User: A methionine on one of the target's helices meets side chains from three strands of my 87-residue minibinder. The target is a MaoC-like domain-containing protein from Saccharothrix.

Target sequence: MSVPAVGDRLAVVEVETISRERLREFAVVSGDDNPVHLDDEAARRGGLDGVVTHGMLVMAHLGRLVASAGALRSFKVRFTAPTPVGSRVTCGGKVVAVEAGTARLQVTAVREDGVTVARGEAVVEVRA

Starting binder: GSYEPEVVIVIVPADDNVKPEDVDLDISEEDKKKVVEAVLKLRKELVAKGYTDLFFALKKVGNVVKVYAVNLDSPGLPVKKVDVKVQ

Predicted complex (target, then binder):
């Protein structure tokens, strides 16, 4: 990556469709077996249209985006809407500050219908 | 229905230079050191097994910080999780 400047946009990451099988695997590893991630009827009883993706899966893709900008120093993510299973999600971001060999980034994950599902802020060490 | 946006997950550096100030969780400085020790131990173990592109996701649940090692080549699946008891 070239030297970042405030206002620079990160290269977007298109997230491959997250399958039900991947959600079941993640539930085992993470211990988060909330039925809204596994069972459409349970999700509907909870007011959703069906099974939704674990936030950690979305965050992992945001982590990949941030790491493309430099060596990750810190990253914090807040989730703002559900990500239905099978959704297409685009991860993007921008440089909001640069100082002393680091860059501060703001990143978002957005569903194909324009809804923001996650927002984050990261600090990376940038390479010359 | 409404969606609760209160889940916060913190990611720390995947190198030998991770420090307590990188742990942006509401826990004591002593407990941040415990978390860093756990991250570095887990990183050393995984690097010895050939993993080279890791990051560490932290989630505080009650008196436990869950530490997930996540491989950047396979995002969305942790390669290992450990729990760190905090106050």
């Amino acid at each position: 990556m070239s030297v970042p400047a405030v206002g620079d946009r990160l290269a977007v990451v298109e997230v491959e469709t997250i399958s039900r099988e991947r959600l079941r695997e993640f539930a085992v590893v993470s211990g988060d077996d909330n039925p809204v991630h596994l069972d459409d009827e349970a999700a509907r009883r909870g007011g959703l249209d069906g099974v939704v993706t674990h936030g950690m899966l979305v965050m992992a893709h945001l982590g990949r985006l941030v790491a493309s900008a430099g060596a990750l120093r810190s990253f914090k993510v807040r989730f703002t809407a559900p990500t239905p299973v099978g959704s297409r999600v685009t991860c993007g971001g921008k440089v909001v500050a640069v100082e002393a060999g680091t860059a501060r980034l703001q990143v978002t994950a957005v569903r194909e219908d324009g809804v923001t599902v996650a927002r984050g802020e990261a600090v990376v060490e940038v390479r010359a | 229905g409404s969606y609760e946006p209160e889940v916060v997950i913190v990611i720390v550096p995947a190198d030998d230079n991770v420090k307590p100030e990188d742990v942006d969780l509401d826990i004591s400085e002593e407990d941040k050191k415990k978390v860093v020790e756990a991250v570095l131990k887990l990183r050393k173990e995984l690097v010895a097994k050939g993993y080279t592109d890791l990051f560490f996701a932290l989630k505080k649940v009650g008196n436990v910080v869950k530490v997930y090692a996540v491989n950047l080549d396979s995002p969305g699946l942790p390669v290992k999780k450990v729990d760190v008891k905090v106050q």

How do the two fit together?

Model: That methionine, target M56, lies against binder I9, A57 and Y68. The binder's first strand pairs with the target strand containing F75 and V77, while a binder loop rests on the target's helices. All structures and binding outcomes here are computed by a model, not measured.

User: What does the binder substitution F55->M do?

Model: F55, on the second strand, leans on target L72. Predicted binding is essentially unchanged, so the starting design stays. Methionine touches target G63 instead, which suggests that another sizeable nonpolar side chain can serve in this setting.

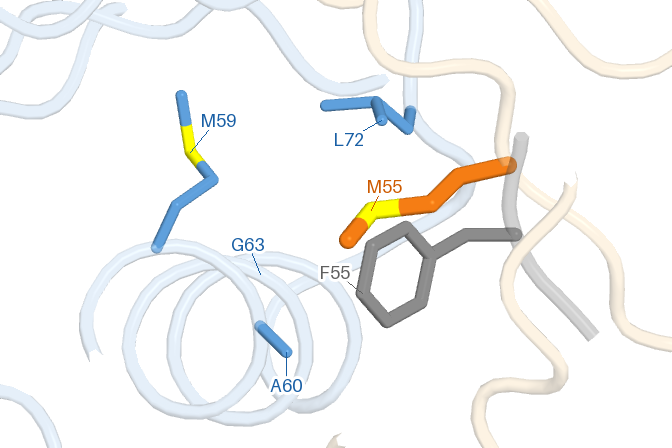
F55->M beside target M59, A60, G63 and L72, with the old side chain in gray, the new one in orange and target residues in blue. These views use one predicted model apiece and draw its polar contacts as dashes; only those that persist from model to model count as bonds in the text.

User: And N17->I?

Model: N17 is a loop residue with no lasting hold on the target. The predicted effect is neutral, and the substitution is not kept. Isoleucine makes no regular contact either, probably because the position is too far from the interface.

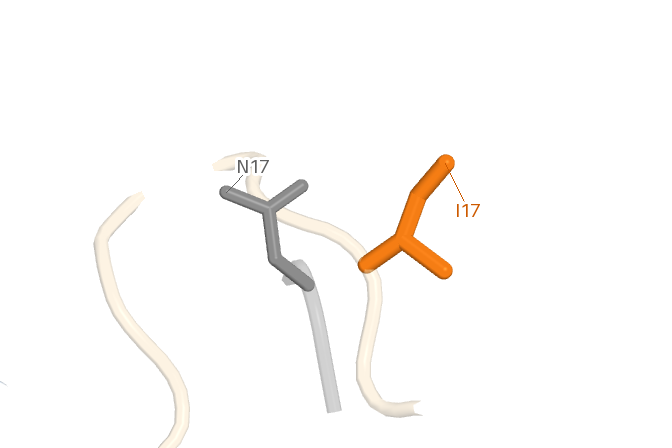
N17->I, with the old binder overlaid on the new pose and no target residue near enough to draw.

User: What about K59->E + K81->V?

Model: K59, on the second strand, has no stable partner, and K81, on the fourth, only grazes target V29 and S30. Predicted affinity is higher, making this the best design so far. V81 settles against those same residues, while binder K66 gains a hydrogen bond to the target's S30 backbone and binder Y68 reaches target F26. E59 sits near the like-charged target D32. Valine's fit to a small, partly nonpolar patch is a plausible explanation, but neither substitution is tested alone.

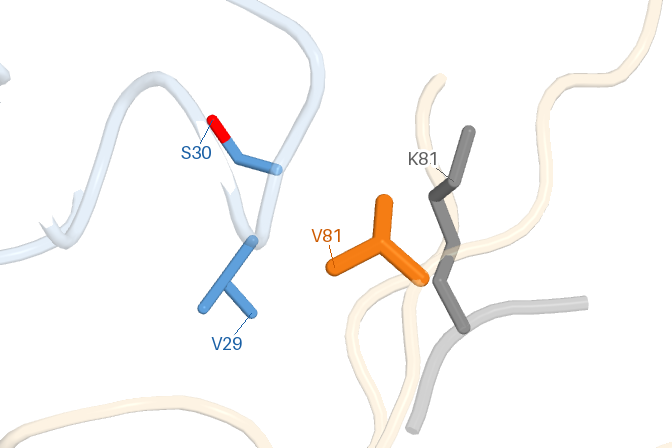
K81->V with target V29 and S30.

User: With both carried forward, how does Y3->W + L77->F fare?

Model: Both are loop positions: Y3 touches target A81 and P82, and L77 lies along target R22, E25 and F26. The pair is expected to reduce affinity. The new rings keep those partners, W3 adding target T80 and F77 adding target V29, and binder E6 meets target F79. These extra contacts do not explain the decline.

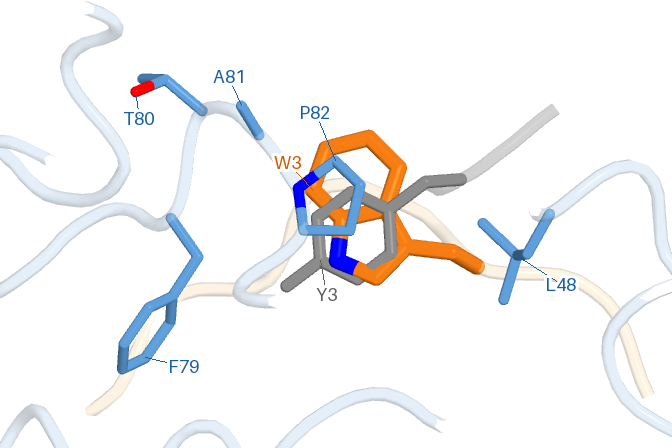
Y3->W among target L48, F79, T80, A81 and P82.

User: What happens with P78->M?

Model: This loop proline rests on target F26 and V29. Predicted binding is reduced. Methionine merely brushes target V29 and M56, binder L72 leaves target A67, and binder P75 leaves target A60 and R64. Proline's rigid ring may hold the whole loop in a shape that fits the helices.

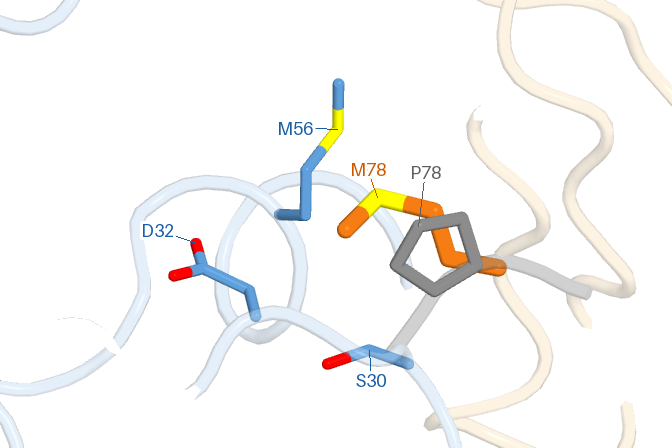
P78->M near target S30, D32 and M56, with the old binder overlaid on the new pose.

User: And Y3->V?

Model: In the best design so far, the tyrosine lies against target A81 and P82. The predicted effect is negative. Valine keeps no consistent contact and is probably too short to reach that target loop.

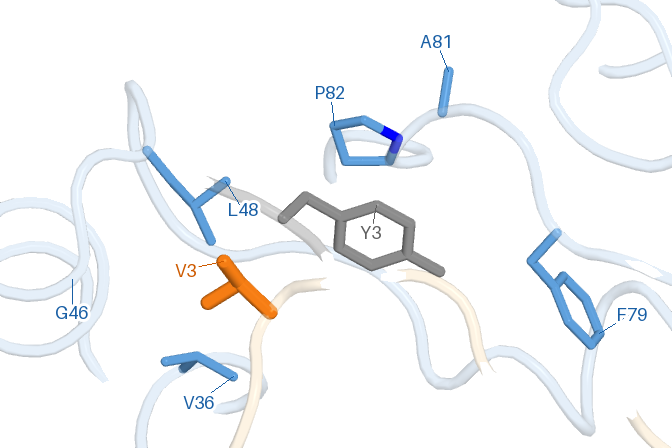
Y3->V with target residues including L48, F79, A81 and P82.

User: How about P78->L?

Model: The proline's partners are again target F26 and V29, and predicted affinity is lower with leucine. The new side chain engages neither, binder A57 loses target M56, and binder P75 and L77 lose target A60 and E25, respectively. As with methionine, nonpolar character seems unable to make up for proline's shape.

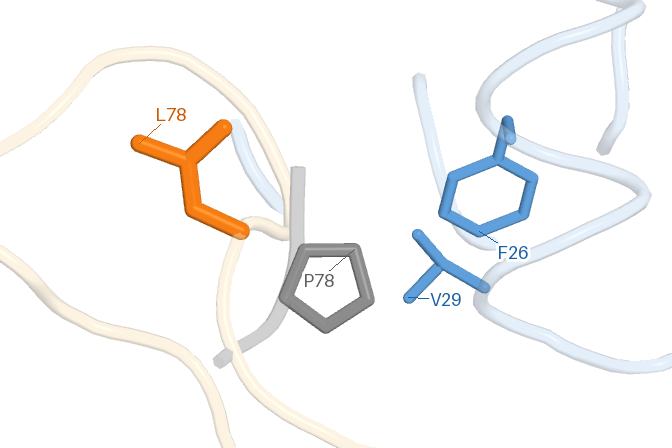
P78->L with target F26 and V29.

User: What does V7->H do?

Model: V7, on the first strand, touches target K76. Predicted binding is improved, and this variant becomes the best design so far. Histidine lies against target F79, and their backbones form a hydrogen bond. Binder D15 also gains a salt bridge to target R73. The likely benefit is longer strand pairing, supported by contact between two rings.

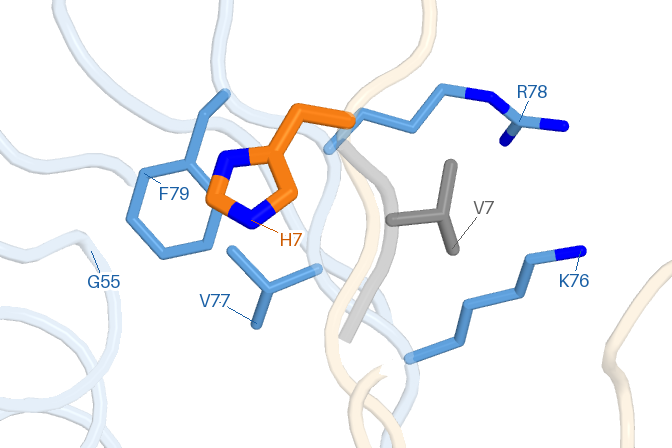
V7->H alongside target G55, K76, V77, R78 and F79.

User: Building on that, what about I11->L?

Model: I11, further along the same strand, contacts target M59 and F75 and pairs with the latter's backbone. Predicted affinity is about the same, so isoleucine stays. Leucine preserves these interactions and adds target L72, but binder P13 and D15 both let go of target R73. The gains and losses may cancel.

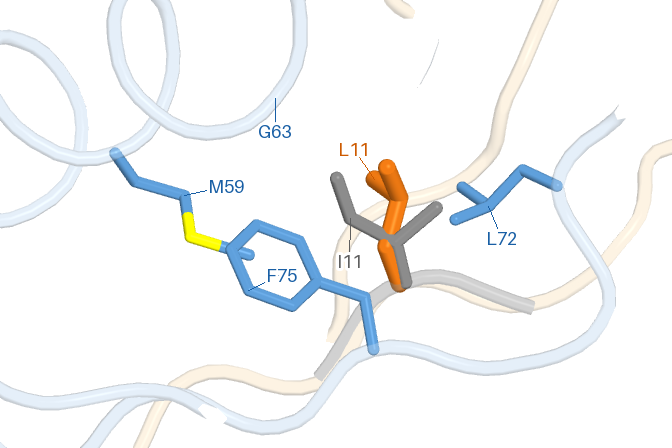
I11->L amid target M59, G63, L72 and F75.

User: And G76->Y?

Model: This loop glycine only skims target R22, F26 and L57. Tyrosine is expected to reduce affinity. It reaches target R22 and H61, but binder L77 loses target R22, and the salt bridge from binder D15 disappears. The bulky ring may displace its neighbor or strain a turn that suits glycine.

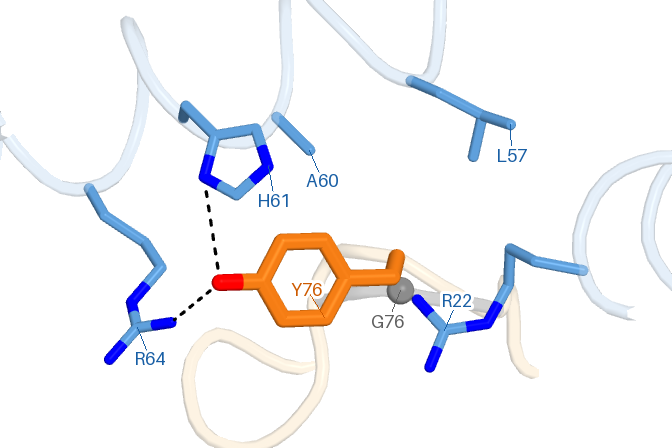
G76->Y with target R22, L57, A60, H61 and R64.

User: How does P13->L + V36->A compare?

Model: P13, in the loop after the first strand, touches target R73, while V36, in the binder's helix, has no regular target partner. Predicted binding is reduced. Neither replacement engages the target, binder H7 loses its backbone bond to target F79, and binder D15 loses its salt bridge. Removing proline may loosen the strand, though alanine could also weaken the binder's own packing.

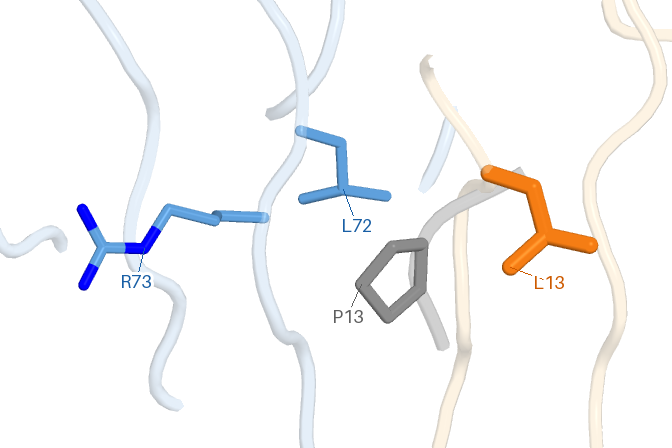
P13->L beside target L72 and R73.

User: What about I9->L + K66->Y?

Model: I9 sits among target G55, M56, M59 and F79, its backbone paired with target V77. K66, on the third strand, bonds to the target's S30 backbone and touches its D32. Predicted affinity is much lower. Leucine keeps the pairing but loses target G55, tyrosine finds no stable partner, and binder Y68 comes off target F26. Either isoleucine's branching or lysine's hydrogen bond could matter, and this variant cannot separate them.

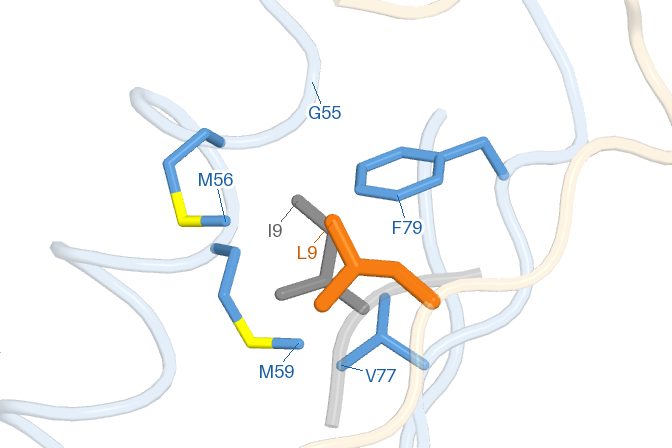
I9->L among target G55, M56, M59, V77 and F79.

User: And D24->Y?

Model: D24, in a loop, holds target K76 through a salt bridge and a backbone hydrogen bond. The predicted effect is negative. Tyrosine still touches the lysine but forms neither bond, suggesting that the complementary charge is worth more here than bulk.

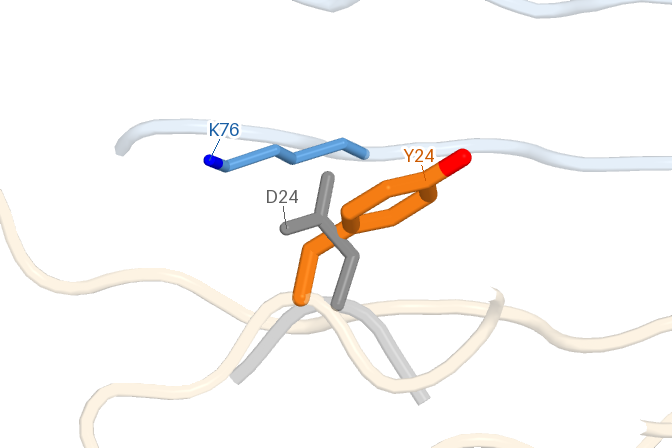
D24->Y with target K76.

User: What does V8->F + D15->W do?

Model: V8, on the first strand, lies across target K76, V77 and R78, and the loop residue D15 pairs with the charge of target R73. Predicted binding is reduced. F8 only grazes target V77, W15 only grazes target E125, and binder H7 loses its backbone bond to target F79. Disturbed strand pairing, the missing salt bridge or both may be responsible.

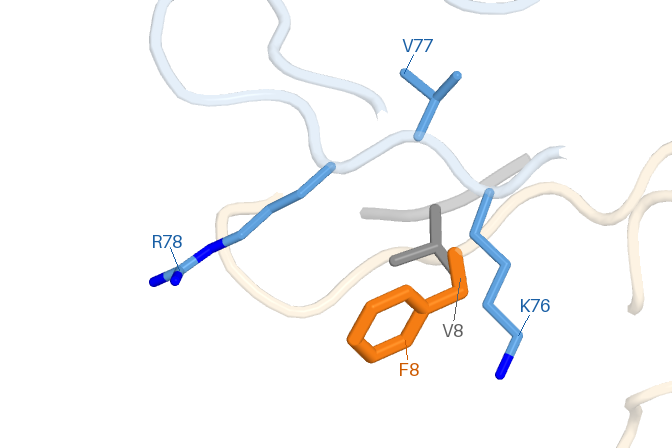
V8->F next to target K76, V77 and R78.

User: How about I11->A?

Model: The isoleucine still sits against target M59 and F75. Predicted affinity is much higher with alanine, giving a new best design so far. A11 retains the backbone bond and contact with target F75. Binder F55 now reaches target M59 and F75, and binder V70 meets target A60. The smaller side chain apparently makes room for the phenylalanine, letting the binder's sheet seat more closely.

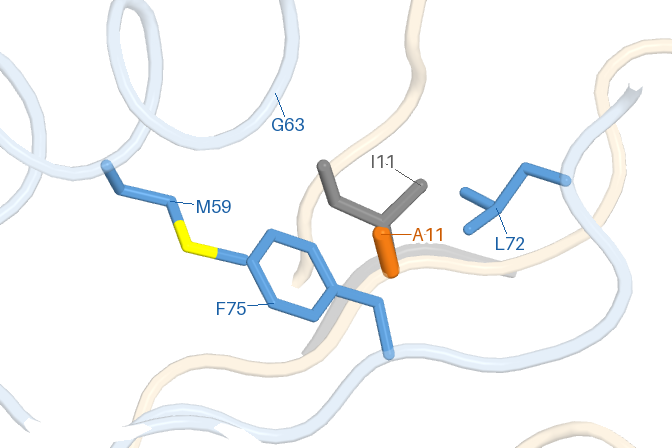
I11->A with target M59, G63, L72 and F75.

User: With A11 in place, what about F55->D?

Model: F55 now contacts target M59, G63, L72 and F75. The predicted effect is strongly negative. Aspartate makes only glancing contact with target L72, binder E6 loses a backbone bond to target F79, and binder V70 leaves target A60. A short, charged side chain probably leaves this nonpolar patch unfilled and is costly to pull out of water.

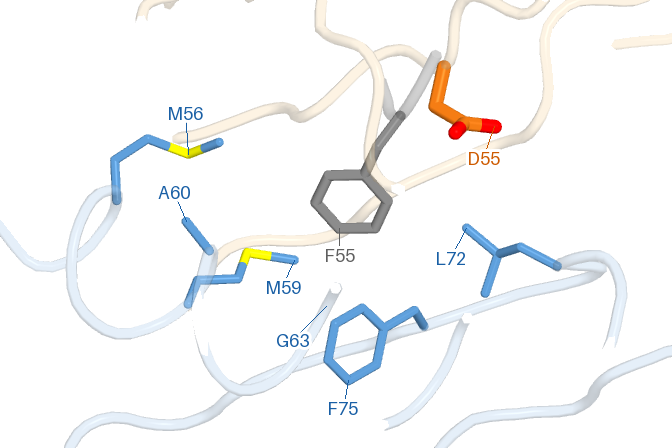
F55->D with target M56, M59, A60, G63, L72 and F75.

User: And I9->M + P13->E?

Model: I9 contacts target G55, M56, M59 and F79, and P13 rests on target R73. Together the substitutions are expected to reduce affinity greatly. Methionine keeps the strand pairing but, like leucine, loses target G55. Glutamate shifts to target L72 and bonds to its backbone, while binder Y3, V70 and P75 lose target L48, A60 and H61, respectively. This fits a preference for isoleucine at position 9, proline at 13, or both.

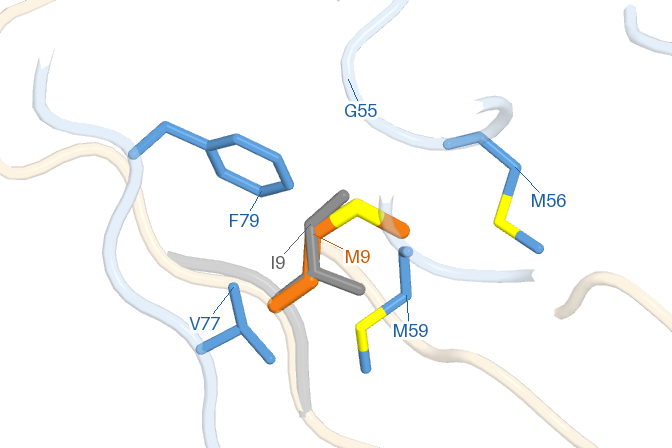
I9->M amid target G55, M56, M59, V77 and F79.

User: What happens with E6->Y?

Model: E6, early in the first strand, pairs with the backbone of target F79. Predicted binding is about unchanged, so glutamate stays. Tyrosine keeps that bond and adds contact with target R78. The position seems to contribute mainly through its backbone.

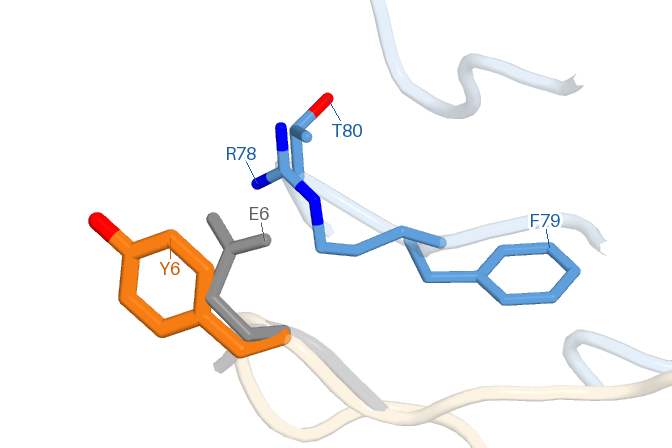
E6->Y beside target R78, F79 and T80.

User: How does A11->V + K66->T fare?

Model: A11 touches and pairs with target F75, and K66 bonds to the backbone of target S30. Predicted binding is sharply reduced. Valine keeps alanine's interactions and adds target L72, but binder F55 loses target M59 and F75, and binder P13 loses target R73. Threonine has no lasting contact. Renewed crowding at position 11 is a plausible cause, although the lost lysine bond may contribute too.

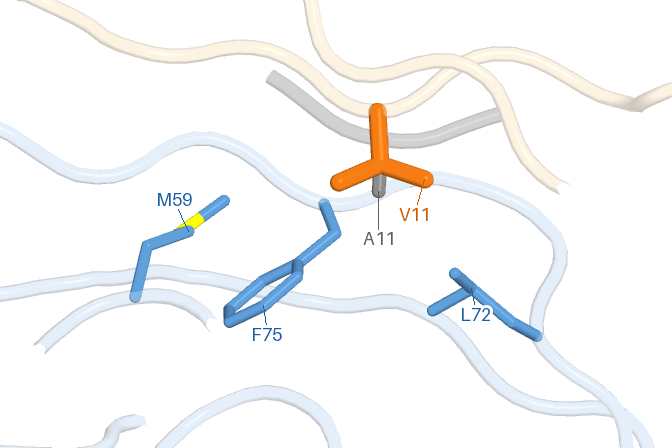
A11->V near target M59, L72 and F75.

User: Which design comes out best overall?

Model: The one carrying V7->H + I11->A + K59->E + K81->V. Its predicted affinity is much higher than that of the start, and its interface is modelled with confidence.

Final binder: GSYEPEHVIVAVPADDNVKPEDVDLDISEEDKKKVVEAVLKLRKELVAKGYTDLFFALEKVGNVVKVYAVNLDSPGLPVKVVDVKVQ

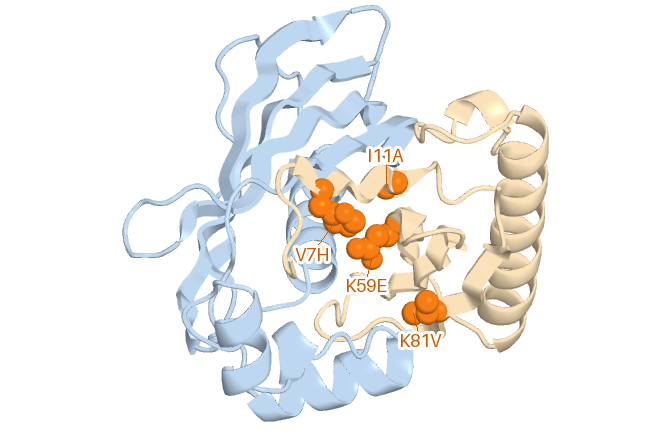
The whole final complex, with the target in pale blue, the binder in pale orange and side chains that differ from the start as orange spheres.

User: So what does this target want from a binder?

Model: The predictions favor a binder strand paired with target F75, V77 and F79. Along it, they prefer histidine at position 7 and a small alanine at 11, which appears to let the large, nonpolar binder F55 reach target M59 and F75. Isoleucine at 9, against target G55 and M56, also looks worth keeping, as do binder V8, P13, D15, K66, L77 and V81, though the evidence for each comes only from paired substitutions.

Around that core, they favor an acidic residue at binder position 24 facing target K76, tyrosine at 3, and glycine at 76 with proline at 78 in the loop over target F26 and V29. They disfavor aspartate at 55, larger branched side chains at 11, and added bulk in that loop, even where it brings new contacts.